# A helical minibinder against a Kibdelosporangium anti-sigma factor antagonist

The starting design is an 83-residue, four-helix minibinder that rests against an anti-sigma factor antagonist from Kibdelosporangium, or possibly one domain of that protein.

Target sequence: MSTDAFNQIIAVTTSRVGEVAVVHVVGDVDMSSVAPFASAVRRELDTCPTGLVMDLLDVGFCGSAGLNVLVQARNHAESTRTGVRLVATRPSVLRPLEIMGLTELFPVHQSVNAAVSACMTSTMTSTTQTVH

Starting binder: SDLGEYLRENFAWVPEFGEALREFAPDSEEFHELHRREAQRALDLVAELEGIEDEEEAQRIVEEVRREIKEEWERFFRGEDDD

Modelled complex:
């Protein structure tokens, strides 16, 4: 549960399943609420996890600020070879993704369990990363 | 207000988020206008809240602005409507 003045506008929590980081978001994501989401994603990616799952199941609205976090996460993850996956079933998230052409950039799953399992399958088959 | 302080401290880095999305944004003047309006509205909101000490009043102002922006984006994502 978030611990700032904004915890009633958005709640962001993180967890780990093995080397897969999971960021769970609850609420509407806009410019006034996006900071905790962005910070959590950046913090988890800085640990160079094997996978990052952004769980948007409880997001009621995702505006351009939220979509920007997704794109920045993808760009960061490419530099560390972190697999990025989204979890979303609501039109309030899926529609913006479709309109912006982002569904082709992220595997989208209907459950956290499915997304995590996909990350772990990739981990078991090949995980050696060489860093400069 | 606490809410105003929070927004001021956290908004300063929000423009960086807009840069990454521009590579994937639709080639649409409407999208870019909406993004710019949201950013400007957020700046105006921070300035407006500086003179407000009542936390409940600050929250009402923030909620109204958030609702206005949400409605504009929802219309855009639903598809354009000139009607």
């Amino acid at each position: 549960m978030s611990t700032d003045a904004f915890n009633q506008i958005i709640a962001v929590t993180t967890s780990r399943v093995g080397e897969v980081a999971v960021v769970h978001v609850v609420g509407d994501v806009d410019m006034s609420s996006v900071a905790p989401f962005a910070s959590a994603v950046r913090r988890e990616l800085d640990t160079c996890p094997t996978g990052l799952v952004m769980d948007l199941l409880d997001v009621g609205f995702c505006g351009s600020a939220g979509l920007n976090v997704l794109v920045q996460a993808r760009n960061h993850a490419e530099s560390t070879r972190t697999g990025v996956r989204l979890v979303a079933t609501r039109p309030s998230v899926l529609r913006p993704l479709e309109i912006m052409g982002l569904t082709e950039l992220f595997p989208v799953h209907q459950s956290v369990n499915a997304a995590v399992s996909a990350c772990m399958t990739s981990t078991m088959t090949s995980t050696t990363q060489t860093v400069h | 207000s606490d809410l105003g302080e929070y927004l001021r401290e956290n908004f300063a880095w929000v423009p960086e988020f807009g840069e990454a999305l521009r590579e994937f944004a639709p080639d649409s003047e409407e999208f870019h206008e909406l993004h710019r309006r949201e950013a400007q509205r957020a700046l105006d909101l921070v300035a407006e809240l500086e003179g407000i000490e009542d936390e409940e009043e600050a929250q009402r102002i923030v909620e109204e602005v958030r609702r206005e922006i949400k409605e504009e984006w929802e219309r855009f994502f639903r598809g354009e409507d000139d009607d």

Binder helix 1 lies on the target's Phe6 and Ser32. Helix 2 lays Phe17, Leu21 and Phe24 along the target surface around Asn68, Val71 and Met100, while helix 3 hydrogen-bonds to the target's Ser64 through His35 and Glu38. On helix 4, Arg66 and Lys70 form salt bridges with the target's Asp30 and Asp28, respectively, and Trp73 and Phe77 cover its Phe61, Pro96 and Ile99.

Every structure and outcome here is computed, not measured, with shifts in binding read from how a prediction model rates each variant's interface. In each round, a script changes the template, the best design so far, and the variant is compared with it.

## Helix 2 and the aromatic contacts

Round 1 tries E16K/L21I, which ranks about level with the template. Binder Leu21 reaches the target's Ser64, Leu67, Asn68 and Met100, whereas the β-branched isoleucine only grazes Met100. Lys16 also lacks the backbone hydrogen bond that Glu16 makes to target Gln72. The pose shifts and binder Trp13 settles on the target's Ser64, Ala65 and Asn68, perhaps offsetting those losses. The template stays.

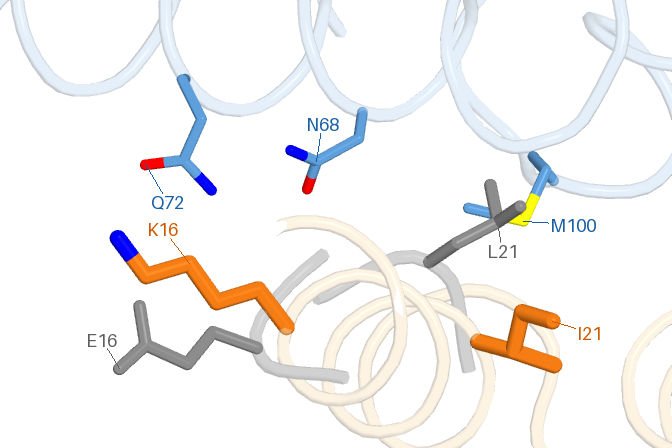
L21I and E16K near target Asn68, Gln72 and Met100, with the old binder laid onto the new pose, old side chains gray, new ones orange and target residues blue. Throughout, dashed lines are the polar contacts of just the one model drawn; some don't hold up in repeat predictions, and the text doesn't count them.

In round 2, V14I/E19D/F77Y leaves predicted binding essentially unchanged and is not kept. Binder positions 14 and 19 are marginal to the interface either way. Tyr77 preserves the ring's packing on target Pro96 and Ile99, and trades a backbone hydrogen bond to Arg95 for a bond to the backbone of Cys62.

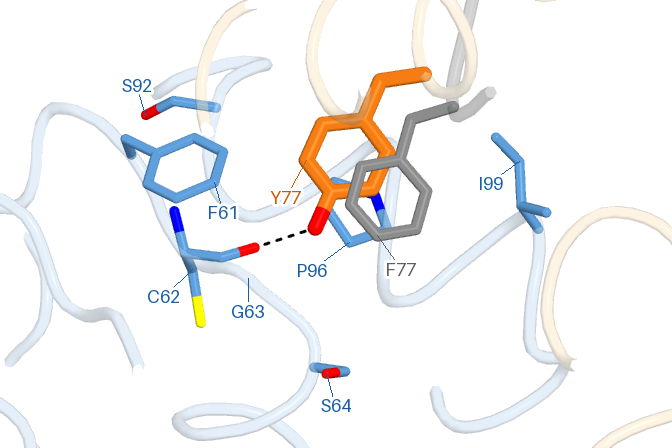
F77Y among target residues including Phe61, Cys62, Pro96 and Ile99.

Round 3, L3A/Y6F/F77V, is predicted to diminish binding. The variant has no reliable pose, so only the old contacts can guide us. Binder Leu3 and Tyr6 both lean on target Phe6, and Phe77 covers Pro96 and Ile99. Shrinking hydrophobic side chains at two separate patches could plausibly loosen the interface.

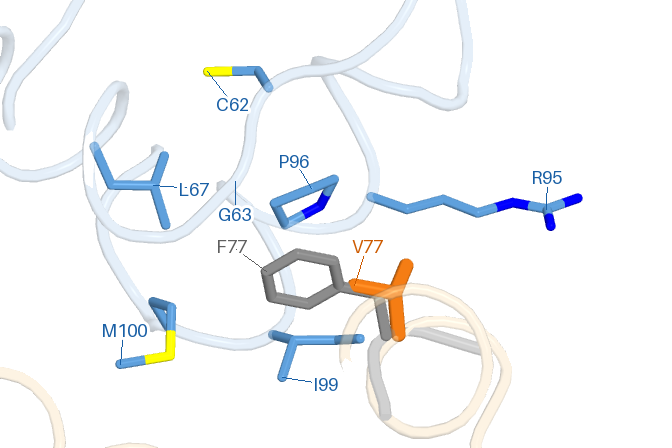
F77V with target residues including Arg95, Pro96, Ile99 and Met100.

G18N/A20Y, in round 4, ties by the score. Where binder Ala20 touches only target Val71, the larger tyrosine also reaches Met100 and Leu102, while Asn18 makes no lasting contact. Binder Trp13 moves in again, but Phe17 and Leu21 give up some contacts as the pose shifts. The gains and losses may cancel, and the template stands.

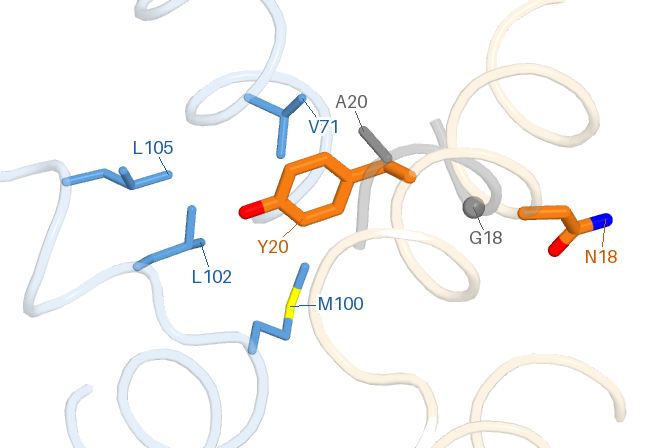
A20Y and G18N with target Val71, Met100, Leu102 and Leu105, the old binder laid onto the new pose.

## Helices 3 and 4 and the polar contacts

Round 5 brings F31G/E38T/K70L, and the variant ranks lower. Glycine removes the binder's ring from target Met100, threonine loses the glutamate's hydrogen bond to Ser64, and leucine cannot form a salt bridge with Asp28. None of the new residues holds a contact, and the binder adopts a different pose. Any of these losses could contribute.

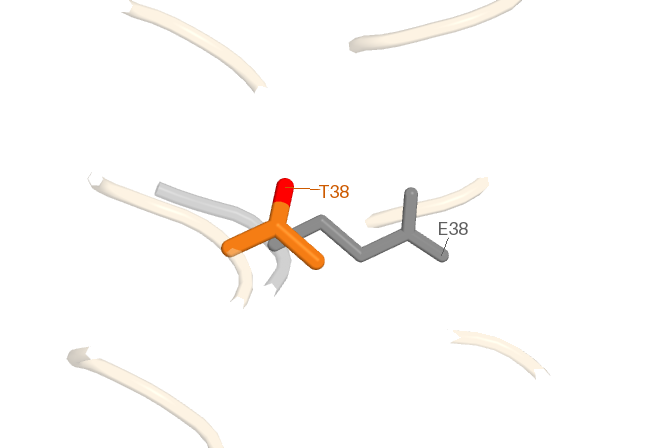
E38T, with the old binder laid onto the new pose and no target residue close enough to draw.

With F17S/F77Y in round 6, the ranking hardly moves, so the template remains. Serine gives up binder Phe17's packing on target Ala38, Asn68 and Val69, while Tyr77 again bonds to the Cys62 backbone and covers Pro96 and Ile99. Since Tyr77 also accompanies a tie in round 2, Phe17 seems to contribute little in this template.

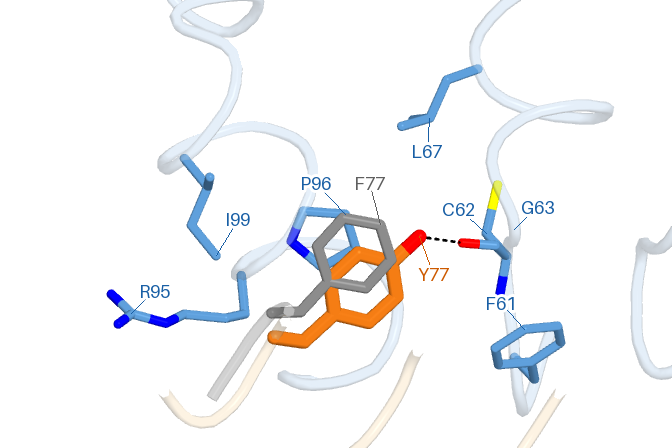
F77Y beside target residues including Cys62, Arg95, Pro96 and Ile99.

Round 7's F17Y/A39M/R66H is inferior by the score. Binder Tyr17 retains packing only on target Asn68, and Met39 finds no partner. His66 hydrogen-bonds to the target's Asp28 and Asp30, but lacks arginine's salt bridge to Asp30 and its bond to Ser32. A shorter, mostly neutral side chain probably suits this acidic patch less well, though the change is not tested alone.

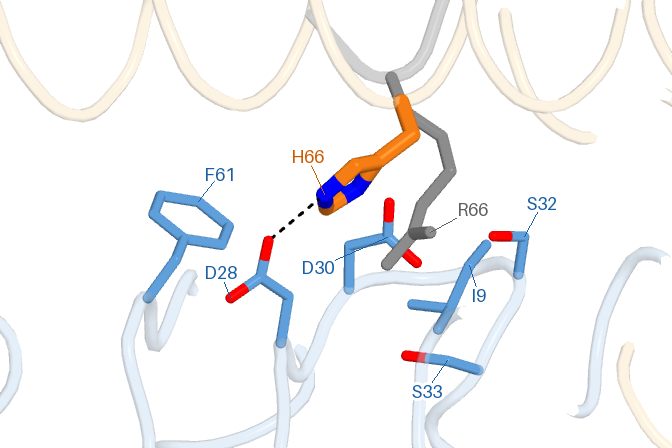
R66H with target residues including Ile9, Asp28, Asp30 and Ser32.

In round 8, A20I/E38Q/R78N ranks far lower and yields no trustworthy pose. In the template, binder Ala20 sits on target Val71, Glu38 bonds to Ser64, and Arg78 only brushes Arg95. Size alone at position 20 is an unlikely cause, since tyrosine fits in round 4. Isoleucine's branching or the loss of Glu38's charge may matter, but the contacts cannot settle it.

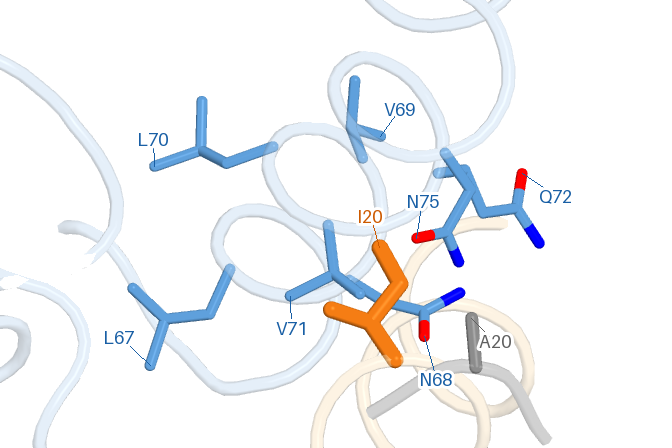
A20I near target residues including Asn68, Val71 and Gln72, the variant laid onto the template's pose.

## The surfaces around target Asn68 and Ile99

Round 9 introduces E16Q/Q59E/E80R, which is predicted to boost binding greatly and becomes the template. Binder Glu16's backbone bond to target Gln72 gives way to Gln16 packing on Gln72 and hydrogen-bonding to Asn68. A neutral amide can both donate and accept, which suits such partners. Binder Arg80 packs on target Ile99, where glutamate makes no contact, and Glu59 just grazes Ala5.

The pose shifts, seating binder Trp13 on the target's Ser64, Ala65 and Asn68. That also happens in the ties of rounds 1 and 4, so it seems insufficient by itself, and no single change can take the credit.

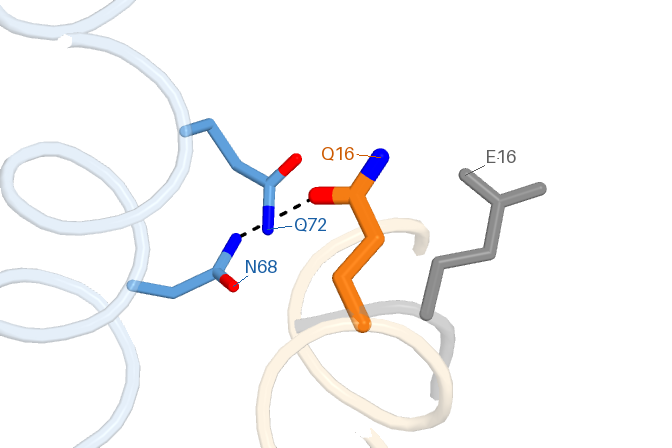
E16Q with target Asn68 and Gln72, the old binder laid onto the new pose.

Against this new template, round 10's E5A/W13Y ranks far lower. Binder position 5 stays off the target. Trp13 spans the target's Met31, Ser64, Ala65 and Asn68, but the smaller, hydroxyl-bearing tyrosine moves to Ala38 and bonds to Arg42. Binder Gln16 loses both Asn68 and Gln72, which suggests that the broad indole ring helps hold helix 2 in place.

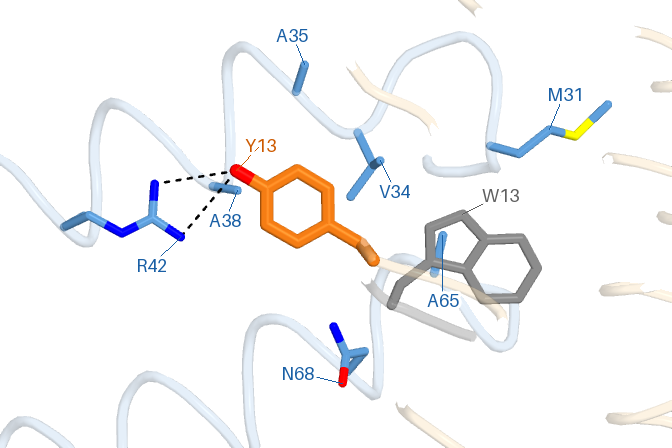
W13Y with target residues including Met31, Ala38, Arg42 and Asn68.

W13Y/F77L/D81A, in round 11, is far inferior by the score. Binder Tyr13 has no lasting contact, and Gln16 again loses its partners as the pose shifts. Leu77 keeps target Pro96 and Ile99 but not Met100. Ala81 touches Ile99 at the cost of the template's salt bridge between binder Asp81 and target Arg95.

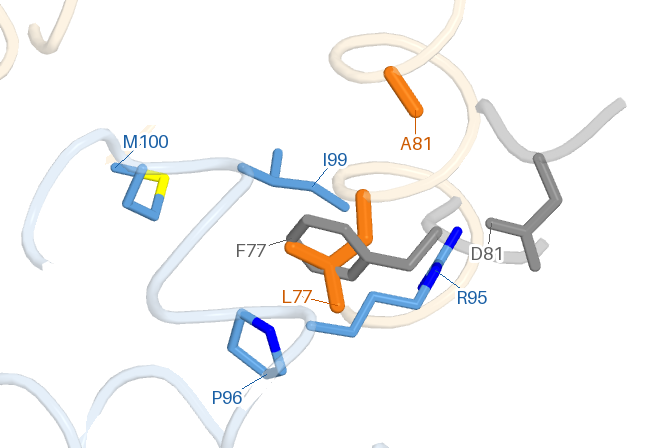
F77L and D81A with target Arg95, Pro96, Ile99 and Met100.

Round 12 tests E5A/S28E, which ranks higher and is carried forward as the template. Binder Ser28, in the loop after helix 2, makes no contact, whereas the longer glutamate packs on target Ile99, presumably through its methylene groups. The binder's Ala25 also gains Met100, Phe76 gains Ile99, and His35 bonds to Ser64. Ala5 stays off the target, so S28E is the likelier contributor. E5A's presence here also points to W13Y as the problem in round 10.

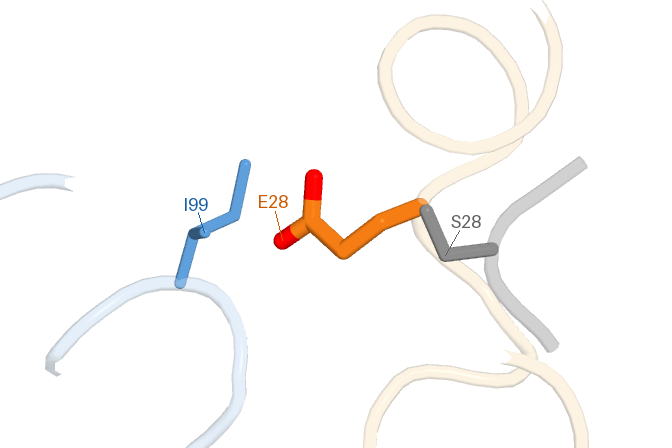
S28E beside target Ile99.

## The binder's rings at the interface

For round 13, N10Q/W13Y/F77L is predicted to diminish binding sharply. Binder Gln10 packs on target Ala35, which asparagine only skims, but Tyr13 merely grazes Arg42 and Asn68, and Gln16's contacts vanish. Leu77, smaller than phenylalanine, holds target Arg95 and Pro96 but lets go of Ile99.

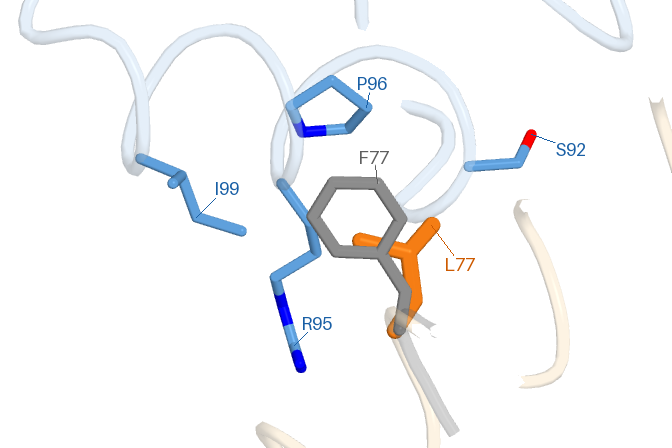
F77L with target Ser92, Arg95, Pro96 and Ile99.

Round 14, W13Y/F24Y/G79A, ranks far below the template. Binder Tyr24 keeps target Leu105, exchanges Met100 for Val71 and Leu102, and hydrogen-bonds to Arg74. Ala79 touches nothing. The pose shifts, with Tyr13 turning to target Arg42 and Gln16 losing its hold, so the new hydrogen bonds apparently do not repay what is lost.

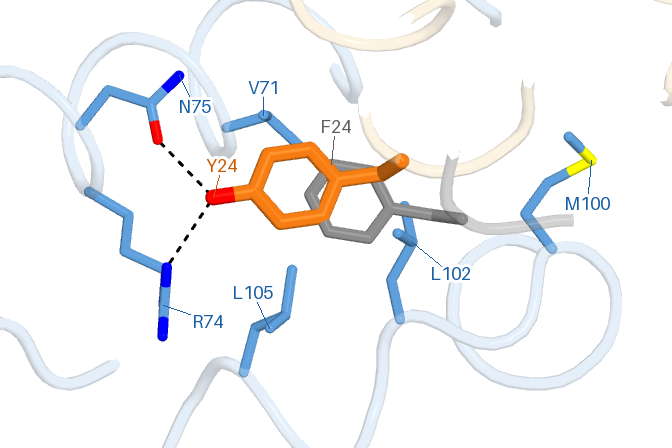
F24Y among target residues including Val71, Arg74, Leu102 and Leu105.

W13Y/F24Y, in round 15, is also far inferior by the score. Binder Tyr24 makes the same contacts, Tyr13 sits by target Ala35 and Arg42, and Gln16 again detaches. G79A is therefore not needed for the drop, while F24Y's own effect remains entangled with W13Y.

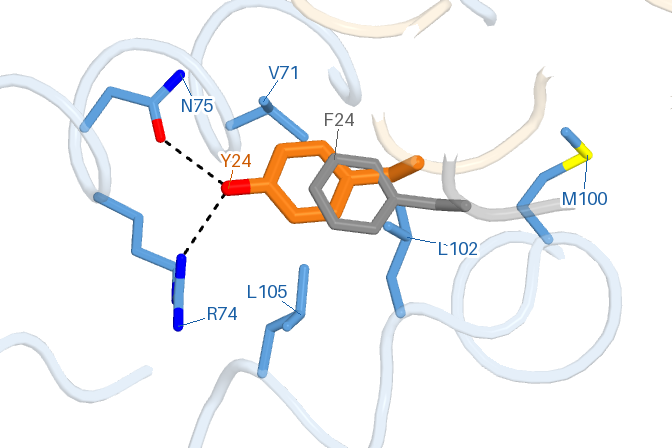
F24Y with target residues including Arg74, Met100, Leu102 and Leu105.

In round 16, predicted binding falls steeply with W13Y/R41M/F77L. Binder position 41 is off the interface before and after, and Leu77 retains only target Pro96. Tyr13 finds no stable partner and Gln16 loses Asn68 and Gln72, so helices 2 and 4 both give up contacts.

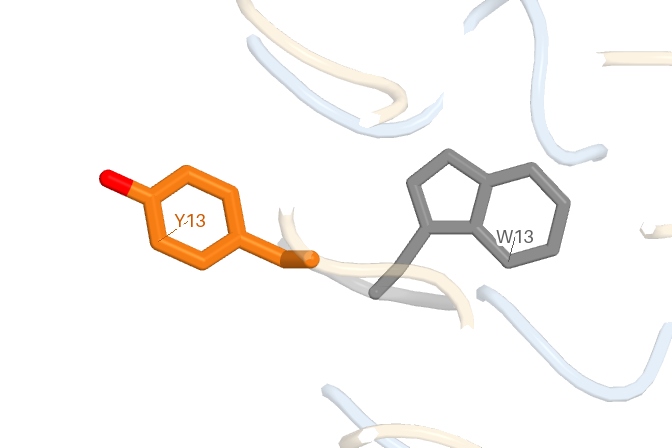
W13Y, with the old binder laid onto the new pose and no target residue near enough to draw.

Round 17's N10Q/W13Y ranks much lower. Binder Gln10 again packs on target Ala35, while Tyr13 and Gln16 lose the template's contacts. Phe77 is intact this time, so round 13's drop does not require F77L. Tyr13 is the common factor in these drops, although it is never tried alone.

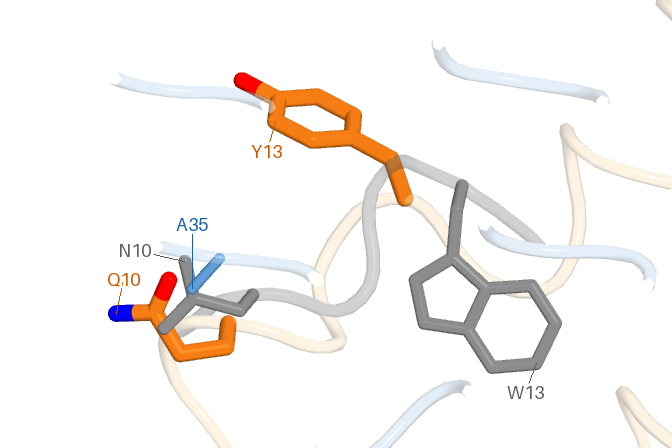
W13Y and N10Q with target Ala35, the old binder laid onto the new pose.

Round 18 combines Q16N/F31Y/K70I and is far inferior by the score, with no dependable pose. Binder Asn16 may be too short to bridge target Asn68 and Gln72. Tyr31 adds a hydroxyl where phenylalanine meets the nonpolar Ile99 and Met100, and Ile70 cannot pair with Asp28. The variant does not separate these possibilities.

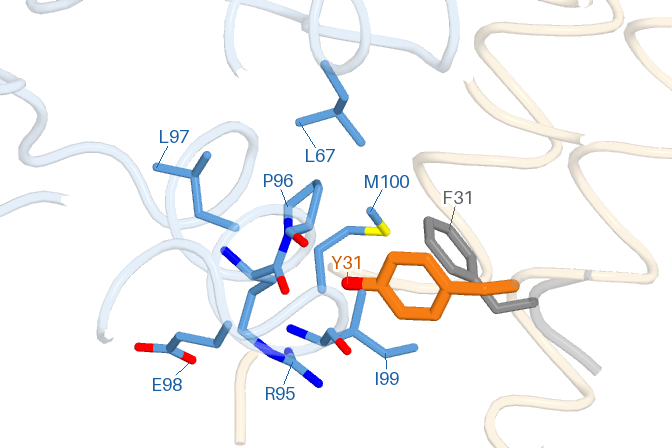
F31Y near target residues including Pro96, Ile99 and Met100, the variant laid onto the template's pose.

## What the target asks of a binder

The best design is the round 12 template, which carries E5A/E16Q/S28E/Q59E/E80R. It ranks far above the starting design, and its interface is predicted with confidence.

Final binder: SDLGAYLRENFAWVPQFGEALREFAPDEEEFHELHRREAQRALDLVAELEGIEDEEEAERIVEEVRREIKEEWERFFRGRDDD

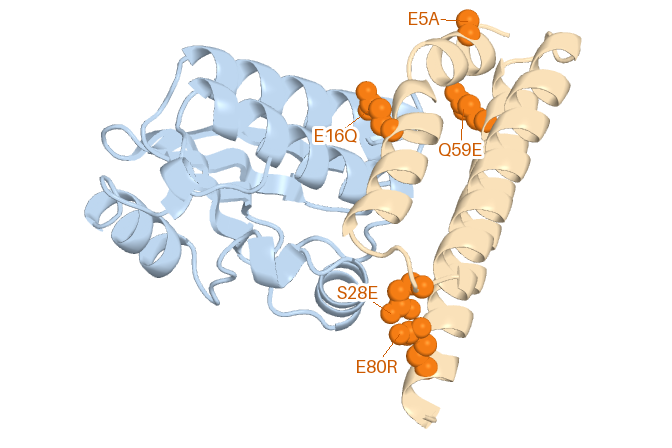
The whole final complex, with the target pale blue, the binder pale orange and side chains that differ from the start shown as orange spheres.

The predictions favor tryptophan at binder position 13, spread over the target's Met31, Ser64, Ala65 and Asn68, together with glutamine at 16 to engage Asn68 and Gln72. Around the target's hydrophobic Pro96, Ile99 and Met100, they favor rings at binder positions 24, 31, 73 and 77, where tyrosine at 77 appears tolerated. Long side chains at 28 and 80 add packing on Ile99.

The favored polar contacts pair binder Arg66 and Lys70 with target Asp30 and Asp28, binder Asp81 with target Arg95, and binder His35 and Glu38 with target Ser64.

The clearest thing to avoid is tyrosine at binder position 13. Aliphatic residues at 77, loss of positive charge at 66 or 70, and replacement of Glu38 also appear only in lower-ranking variants, though always alongside other changes, so the predictions argue against them more tentatively.